# Mutations in a minibinder against 2-C-methyl-D-erythritol 2,4-cyclodiphosphate synthase

The target is 2-C-methyl-D-erythritol 2,4-cyclodiphosphate synthase from Gammaproteobacteria.

Target sequence: MRIGHGFDVHKFGGENPLIIGGVRIPYPQGLLAHSDGDIALHAATDALLGAAALGDIGSLFPDTDSAYKGKNSRLLLRAAWKLITAKGYRLGNLDITLIFQEPKIALHIPQMRMHIAEDLGCCYIDDINIKATTTELLGFIGRGEGIACEAVGLLIR

Starting binder sequence: RKMSKKELKEEARSFKKLFDEQYKYIMEYADDDDDDDEELKKELLKDLFRTFFSYMGRLFKMFIEIELEER

This is the structural model for those sequences.
């Protein structure tokens, strides 16, 4: 068994829509990022790559490579998963924690789980969990300046 | 990892339950908001149904493969 951890932080800003777990969420701002800013998929991808000792999303899919420029994060997750399964790994489980004050995303979590299960070809939807928490109005997250996400992934071979 | 026919049926039920819950949330929550939510509601529903049939299609394919191997 191999464990990996992913962590990502993004500032609110820019003109892009807010996309988390492949779901467009209504909000006046998106996340300031070079990609679609999908912090949940980025953290999940890094967790799975880390468990496989394949580095991180930036090293494998540099934004300077035209094959990956402007790609949505679901395509990057699928590409990473292909590399991971080629090493003989299977998913154990994936647990994602979104850390943010606003907006409310609880209604969107089931669809986020379905997206990730599809992208990983999961045999069990319950191998994918997503949860959200606030910082109780503390710090930059509590002030609505940005959001964070962490993920823990288990690989089995 | 190879699932049994029983496991495939159980997973299909579990995934359908999640689909039903998500469909209910989309229909109820969007009805409480204004016109911009109608376009988002359509987008979310399209994606929900596409995702459902993609997942169920994969489970069905695995089930059929087991049936053919047992013959």
């Amino acid at each position: 068994m191999r464990i990996g951890h992913g962590f990502d932080v993004h500032k609110f800003g820019g003109e892009n829509p807010l996309i988390i777990g492949g779901v467009r969420i209504p909000y006046p701002q998106g996340l300031l990022a070079h990609s679609d800013g999908d912090i949940a998929l980025h953290a999940a991808t890094d967790a799975l790559l880390g468990a496989a000792a394949l580095g991180d999303i930036g090293s494998l899919f540099p934004d300077t490579d035209s094959a990956y420029k402007g790609k949505n994060s679901r395509l990057l997750l699928r590409a990473a998963w292909k590399l991971i399964t080629a090493k003989g790994y299977r998913l154990g489980n994936l647990d994602i924690t979104l850390i943010f004050q606003e907006p409310k995303i609880a209604l969107h979590i089931p669809q986020m789980r379905m997206h990730i299960a599809e992208d990983l070809g999961c045999c069990y939807i319950d191998d994918i969990n997503i949860k959200a928490t606030t910082t109780e109005l503390l710090g930059f997250i509590g002030r609505g300046e940005g959001i964070a996400c962490e993920a823990v992934g288990l690989l089995i071979r | 990892r190879k699932m049994s026919k029983k496991e495939l049926k159980e997973e299909a039920r579990s995934f359908k339950k999640l689909f039903d819950e998500q469909y209910k949330y989309i229909m109820e929550y969007a009805d409480d908001d204004d016109d911009d939510d109608e376009e988002l509601k359509k987008e979310l529903l399209k994606d929900l149904f596409r995702t459902f049939f993609s997942y169920m299609g994969r489970l069905f394919k695995m089930f059929i493969e087991i049936e053919l191997e047992e013959r």

All structures and effects on binding described here are computed predictions, not measurements.

## Y25A

The Y25A variant is predicted to engage the target far less strongly than the baseline, the best design so far. Y25, in the binder's first helix, rests against target L107. With alanine, no reliable complex emerges, suggesting that a methyl group cannot replace the ring's hydrophobic cover.

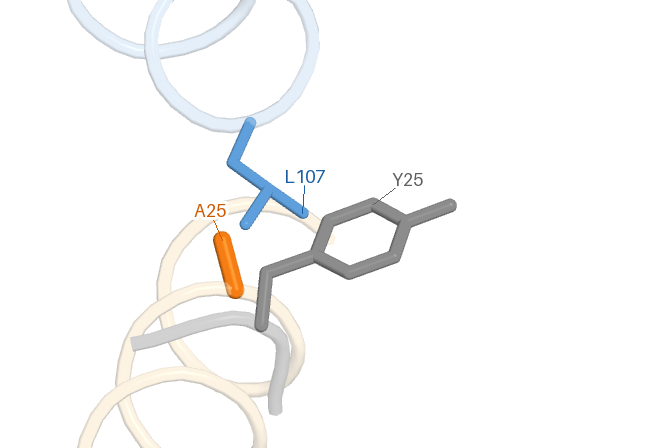
Y25A overlaid on the earlier pose near target L107, with the old side chain gray, the new one orange and the target's residues blue. Throughout, dashed lines are the polar contacts of just the one model drawn; the description keeps to bonds found in a majority of the models.

## E10K

For E10K, predicted binding is higher. Neither glutamate nor lysine at this first-helix position touches the target consistently, so the contacts do not explain the gain. K10 is carried into the baseline.

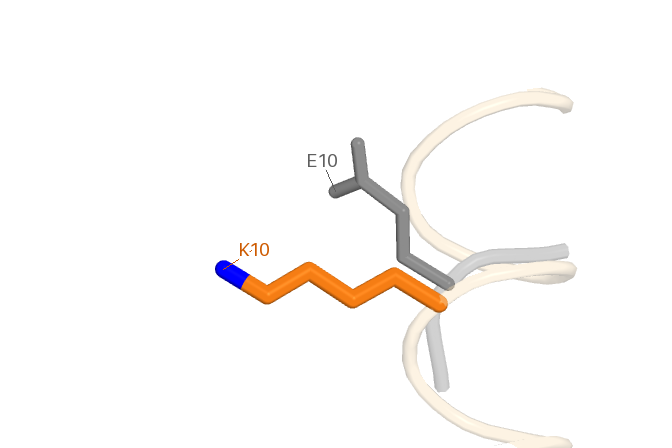
E10K, with no target residue close enough to draw.

## E7N

Compared with the baseline, E7N is computed to be strongly negative for binding. E7, early in the first helix, only grazes target Y124, yet the asparagine variant has no dependable placement. So slight a contact does not account for the loss.

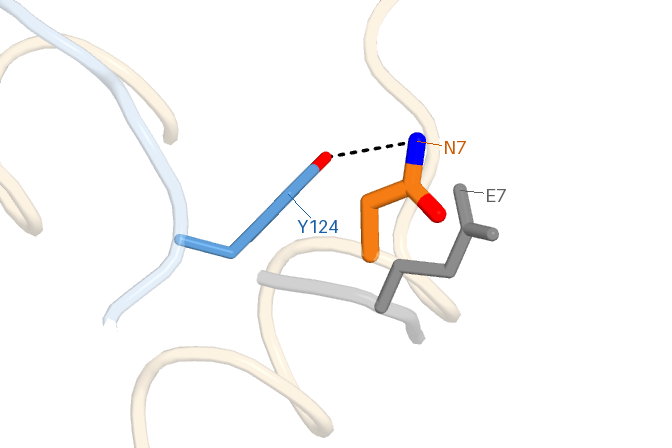
E7N beside target Y124.

## E43D

The E43D variant is predicted to associate less readily than the baseline. E43, in the second helix, forms a salt bridge with target R24. Aspartate keeps the charge but loses the bridge, probably because it is one methylene shorter. A salt bridge gained between binder R1 and target D127 does not compensate.

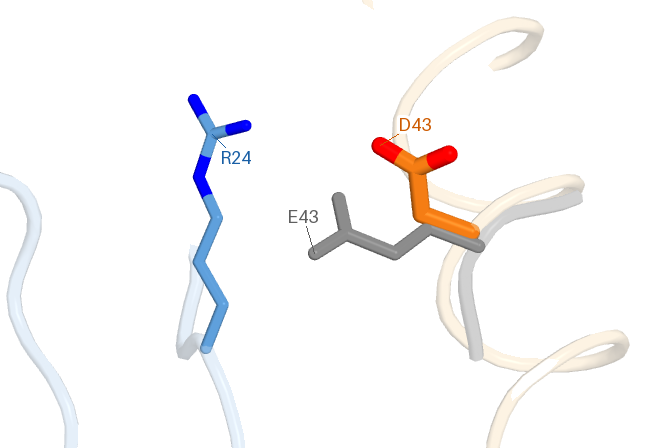
E43D beside target R24.

## L18Y

When L18Y enters the binder, predicted affinity falls sharply. L18 extends from the first helix into a hydrophobic patch of target P110, M114 and I125. Tyrosine yields no credible complex, plausibly because its long ring and polar tip do not fit there.

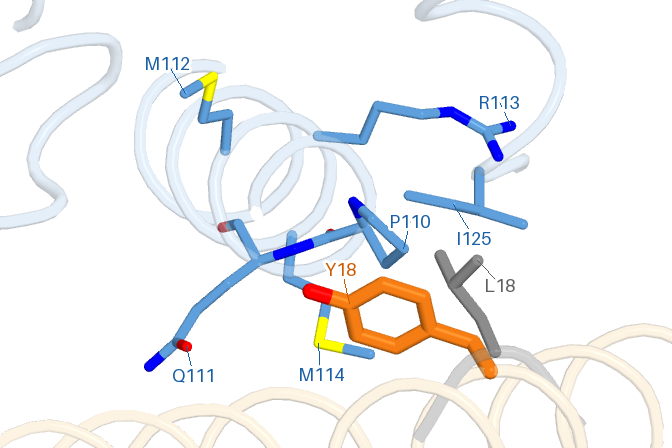
L18Y overlaid on the earlier pose, among target residues including P110, M114 and I125.

## F19L

F19L is predicted to be highly detrimental to binding. F19 only brushes target M114, and leucine leaves the binder's position uncertain. The contacts explain little, although the ring may support the binder's own fold.

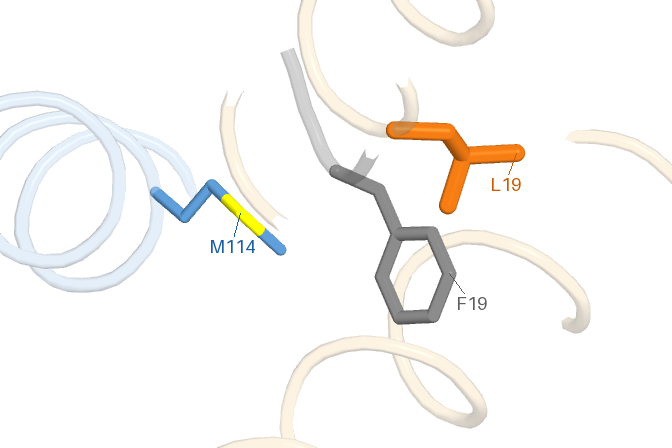
F19L near target M114.

## D47K

The D47K variant engages the target much less strongly than the baseline in the prediction. D47, in the second helix, hydrogen-bonds to target Q111 and H115. Lysine is longer, oppositely charged and unable to accept hydrogen bonds with its side chain, which may be why no reliable complex emerges.

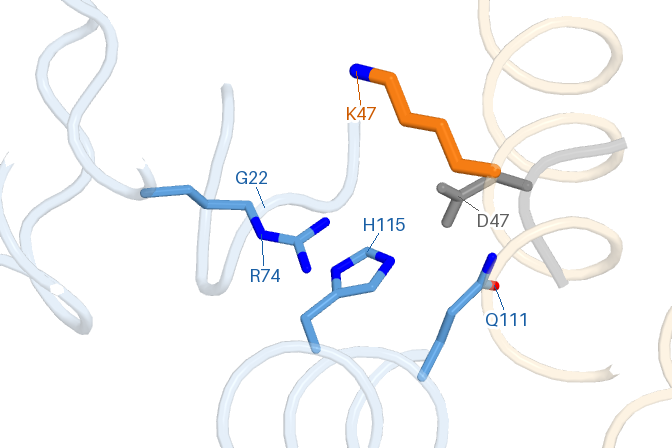
D47K overlaid on the earlier pose near target G22, R74, Q111 and H115.

## R50L

For R50L, modelled binding is much lower. R50, in the second helix, forms a salt bridge with target E118 while lying near the like-charged target R74. Leucine makes no lasting contact, although binder Y55 gains one with target A117. The lost attraction apparently outweighs any relief from repulsion.

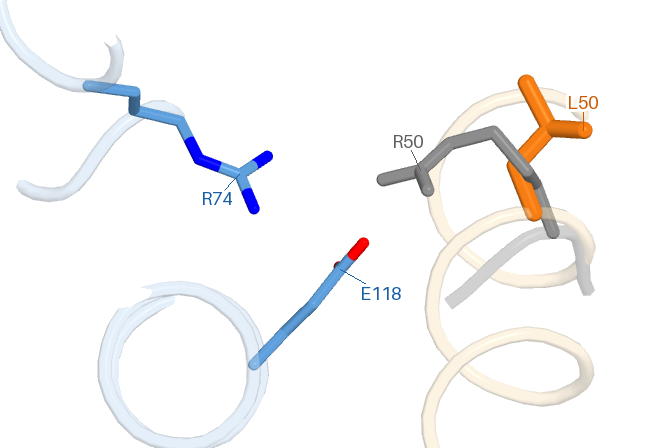
R50L near target R74 and E118.

## Q22V

Against the baseline, Q22V is computed to be strongly unfavorable. Q22, in the first helix, lies against target P110 and Q111 and hydrogen-bonds to the backbone of target L107. The variant cannot be placed reliably, consistent with valine lacking both the reach and the amide.

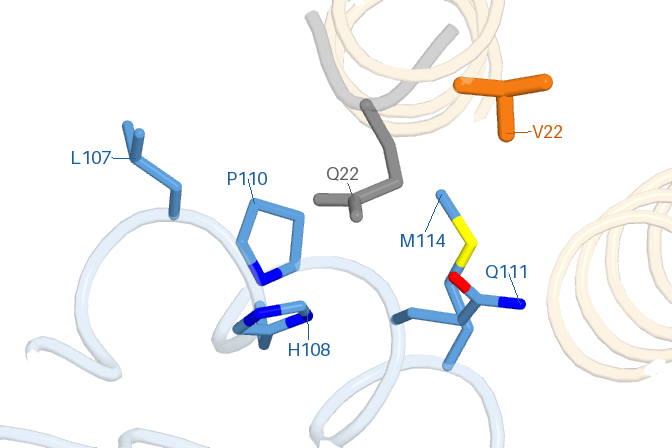
Q22V overlaid on the earlier pose near target residues including L107, P110 and Q111.

## S54Q

The S54Q variant is expected to associate far less readily than the baseline. S54, in the second helix, hydrogen-bonds to target E118. Glutamine can also donate hydrogen bonds, yet gives no dependable complex, suggesting that size matters here as well as polarity.

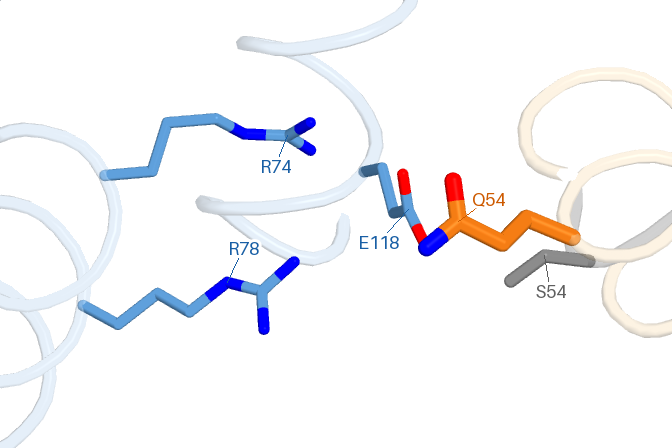
S54Q overlaid on the earlier pose near target R74, R78 and E118.

## L48N

With L48N in the binder, predicted affinity drops steeply. L48, in the second helix, sits against target Q111 and M114, whereas asparagine only skims target L107 and Q111. Binder F15 also loses target I125, and new contacts around target Y124 to D126 do not compensate. A polar amide seems a poor partner for the methionine.

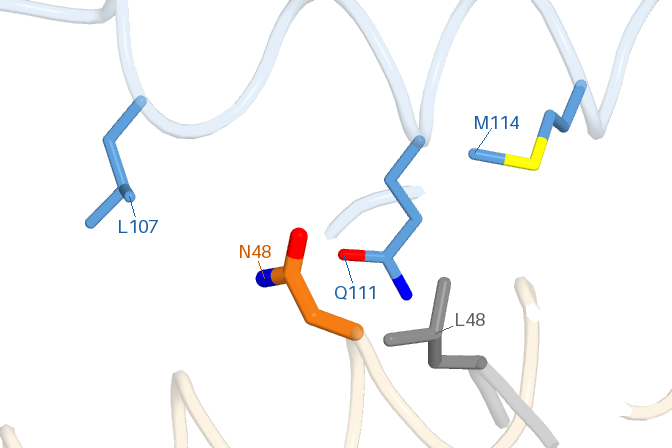
L48N near target L107, Q111 and M114.

## E11N

E11N is predicted to be highly beneficial for binding. E11, in the first helix, touches target C123 and Y124 and hydrogen-bonds to the backbone of target I125. Asparagine keeps the Y124 contact but bonds to the backbone of target C122 instead.

The surroundings shift too. Binder K10 and S14 settle against target Y124 as binder M3 withdraws, and binder Y29 moves from target P26 to L107. The shorter, neutral amide, which can donate as well as accept hydrogen bonds, may seat the helix better against this loop. N11 joins K10 in the baseline.

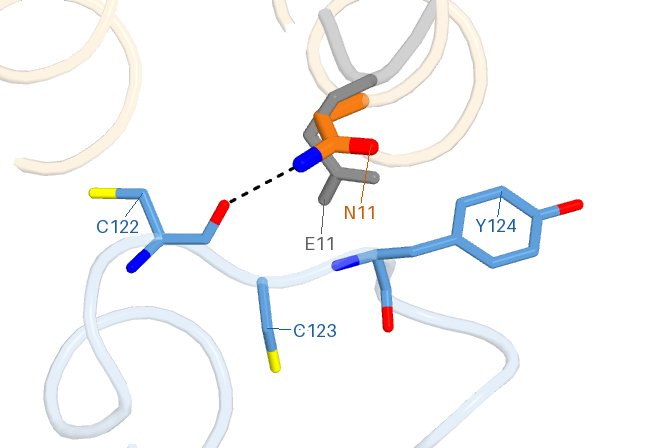
E11N near target C122, C123 and Y124, with the old binder overlaid on the new pose.

## S54W

The S54W variant is predicted to engage the target far less strongly than the baseline. Tryptophan leans against target E118 without serine's hydrogen bond. Binder N11 also switches from the backbone of target C122 to that of I125, and binder Y29 leaves target L107. Together with S54Q, this suggests that the site needs a small side chain.

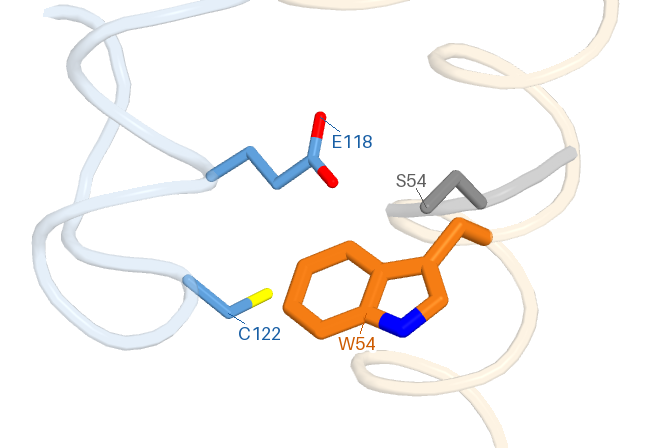
S54W near target E118 and C122.

## F60M

For F60M, predicted binding is essentially steady. Neither residue at this second-helix position maintains contact with the target, which may explain the tolerance, although binder L40 and R58 lose some contacts. The baseline keeps F60.

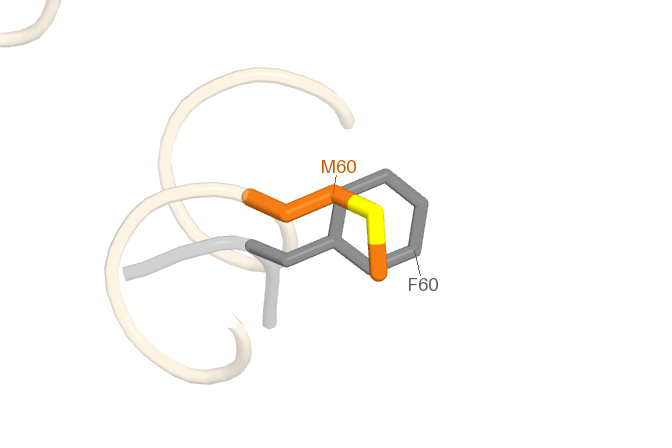
F60M, with no target residue close enough to draw.

## D47Q

Relative to the baseline, D47Q is computed to be strongly negative for binding. Glutamine still touches target H115, but trades aspartate's hydrogen bonds to target Q111 and H115 for one to the backbone of target G22. Binder K10 and S14 also leave target Y124. Both replacements tried here are longer and lack the negative charge, so either property could matter.

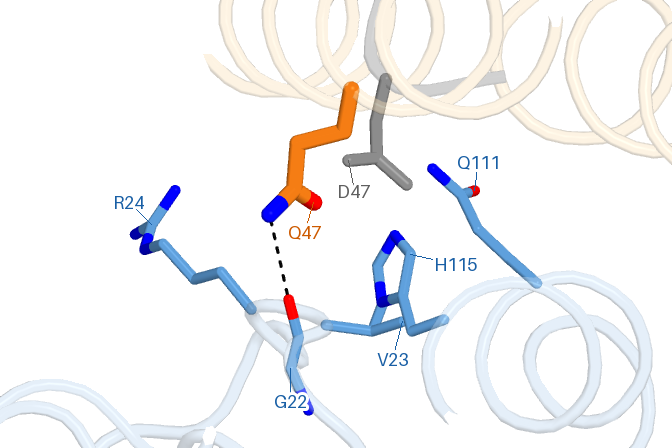
D47Q among target residues including G22, Q111 and H115.

## S14G

The S14G variant is predicted to associate about as readily as the baseline. S14, in the first helix, rests against target Y124, while glycine only grazes target Y124 and I125. The serine contact appears to contribute little. The baseline retains S14.

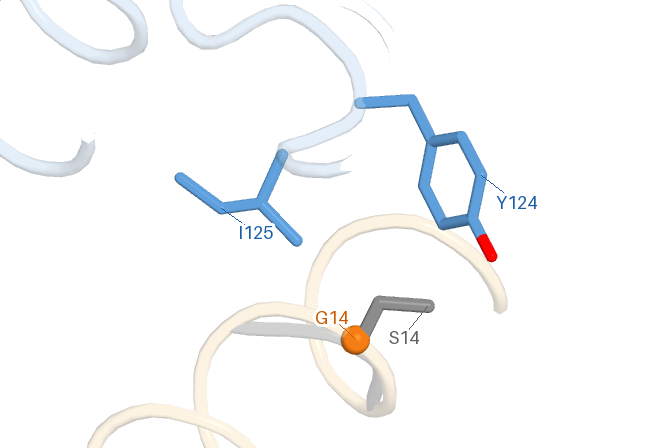
S14G near target Y124 and I125.

## K17R

When K17R is introduced, predicted affinity holds. This first-helix mutation preserves the positive charge, and neither side chain touches the target consistently, so little change is unsurprising. K17 stays.

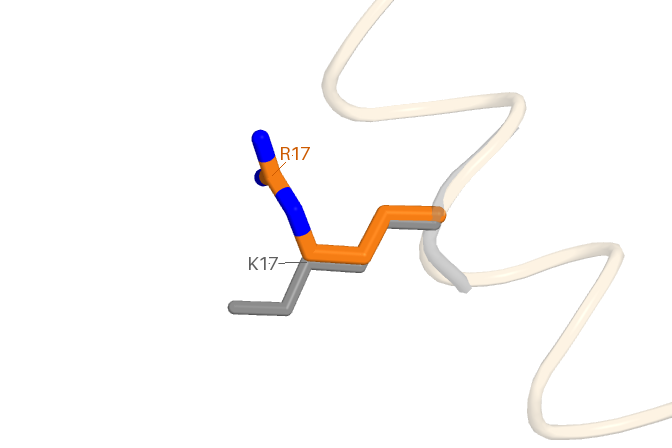
K17R, with no target residue close enough to draw.

## F15Y

F15Y is predicted to be detrimental to binding. Both rings reach from the first helix to target M114 and I125. With tyrosine, however, binder N11 shifts its backbone hydrogen bond from target C122 to I125, and binder S14 turns from target Y124 to D126. The added hydroxyl may suit this hydrophobic patch poorly and displace the helix.

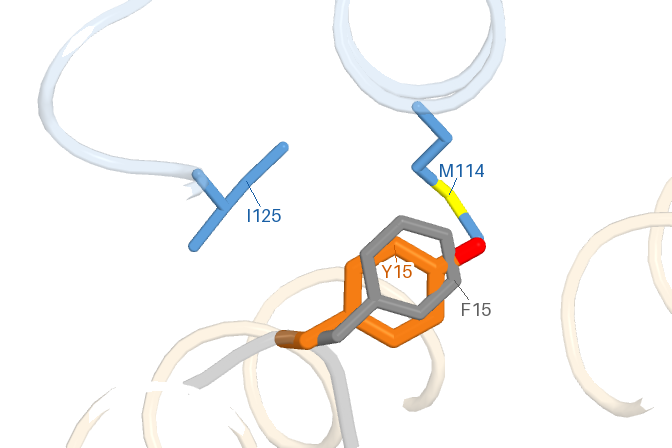
F15Y against target M114 and I125.

## What this target wants from a binder

The best design carries E10K and E11N. It has a confidently modelled interface and is predicted to bind far better than the starting binder.

Final binder sequence: RKMSKKELKKNARSFKKLFDEQYKYIMEYADDDDDDDEELKKELLKDLFRTFFSYMGRLFKMFIEIELEER

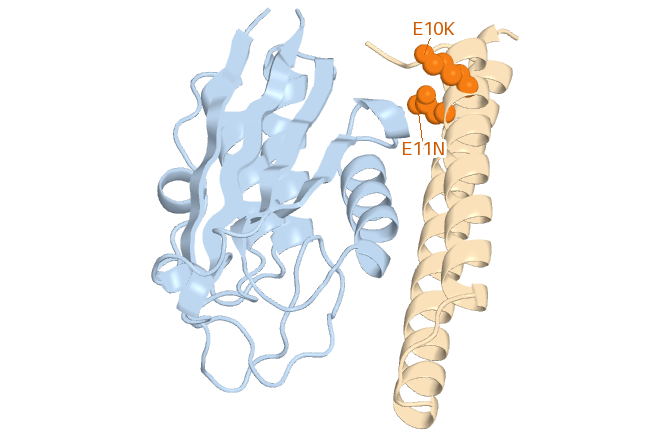
The final complex, with the target pale blue, the binder pale orange and the E10K and E11N side chains as orange spheres.

The predictions favor a hydrophobic center, with binder F15, L18 and L48 gathered around target M114 and the first two also covering target I125. Nearby, the large ring of binder Y25 covers target L107.

Around this center, they favor polar side chains of particular lengths. In the binder, these are asparagine at 11 for the target's C122 backbone, glutamine at 22 for its L107 backbone, glutamate at 43 for its R24, aspartate at 47 for its Q111 and H115, and a small serine at 54 for its E118. Arginine is preferred to leucine at binder position 50, although binder R58 supplies the salt bridge to target E118 in the final model.

The predictions argue against adding polar groups to the hydrophobic center, enlarging binder residues 47 or 54, and shortening 22, 25 or 43. Binder positions 14, 17 and 60 tolerate the mutations tried. Sparse contact is no guarantee of tolerance, however: the predictions also favor keeping binder E7, K10 and F19, for reasons their contacts leave unclear.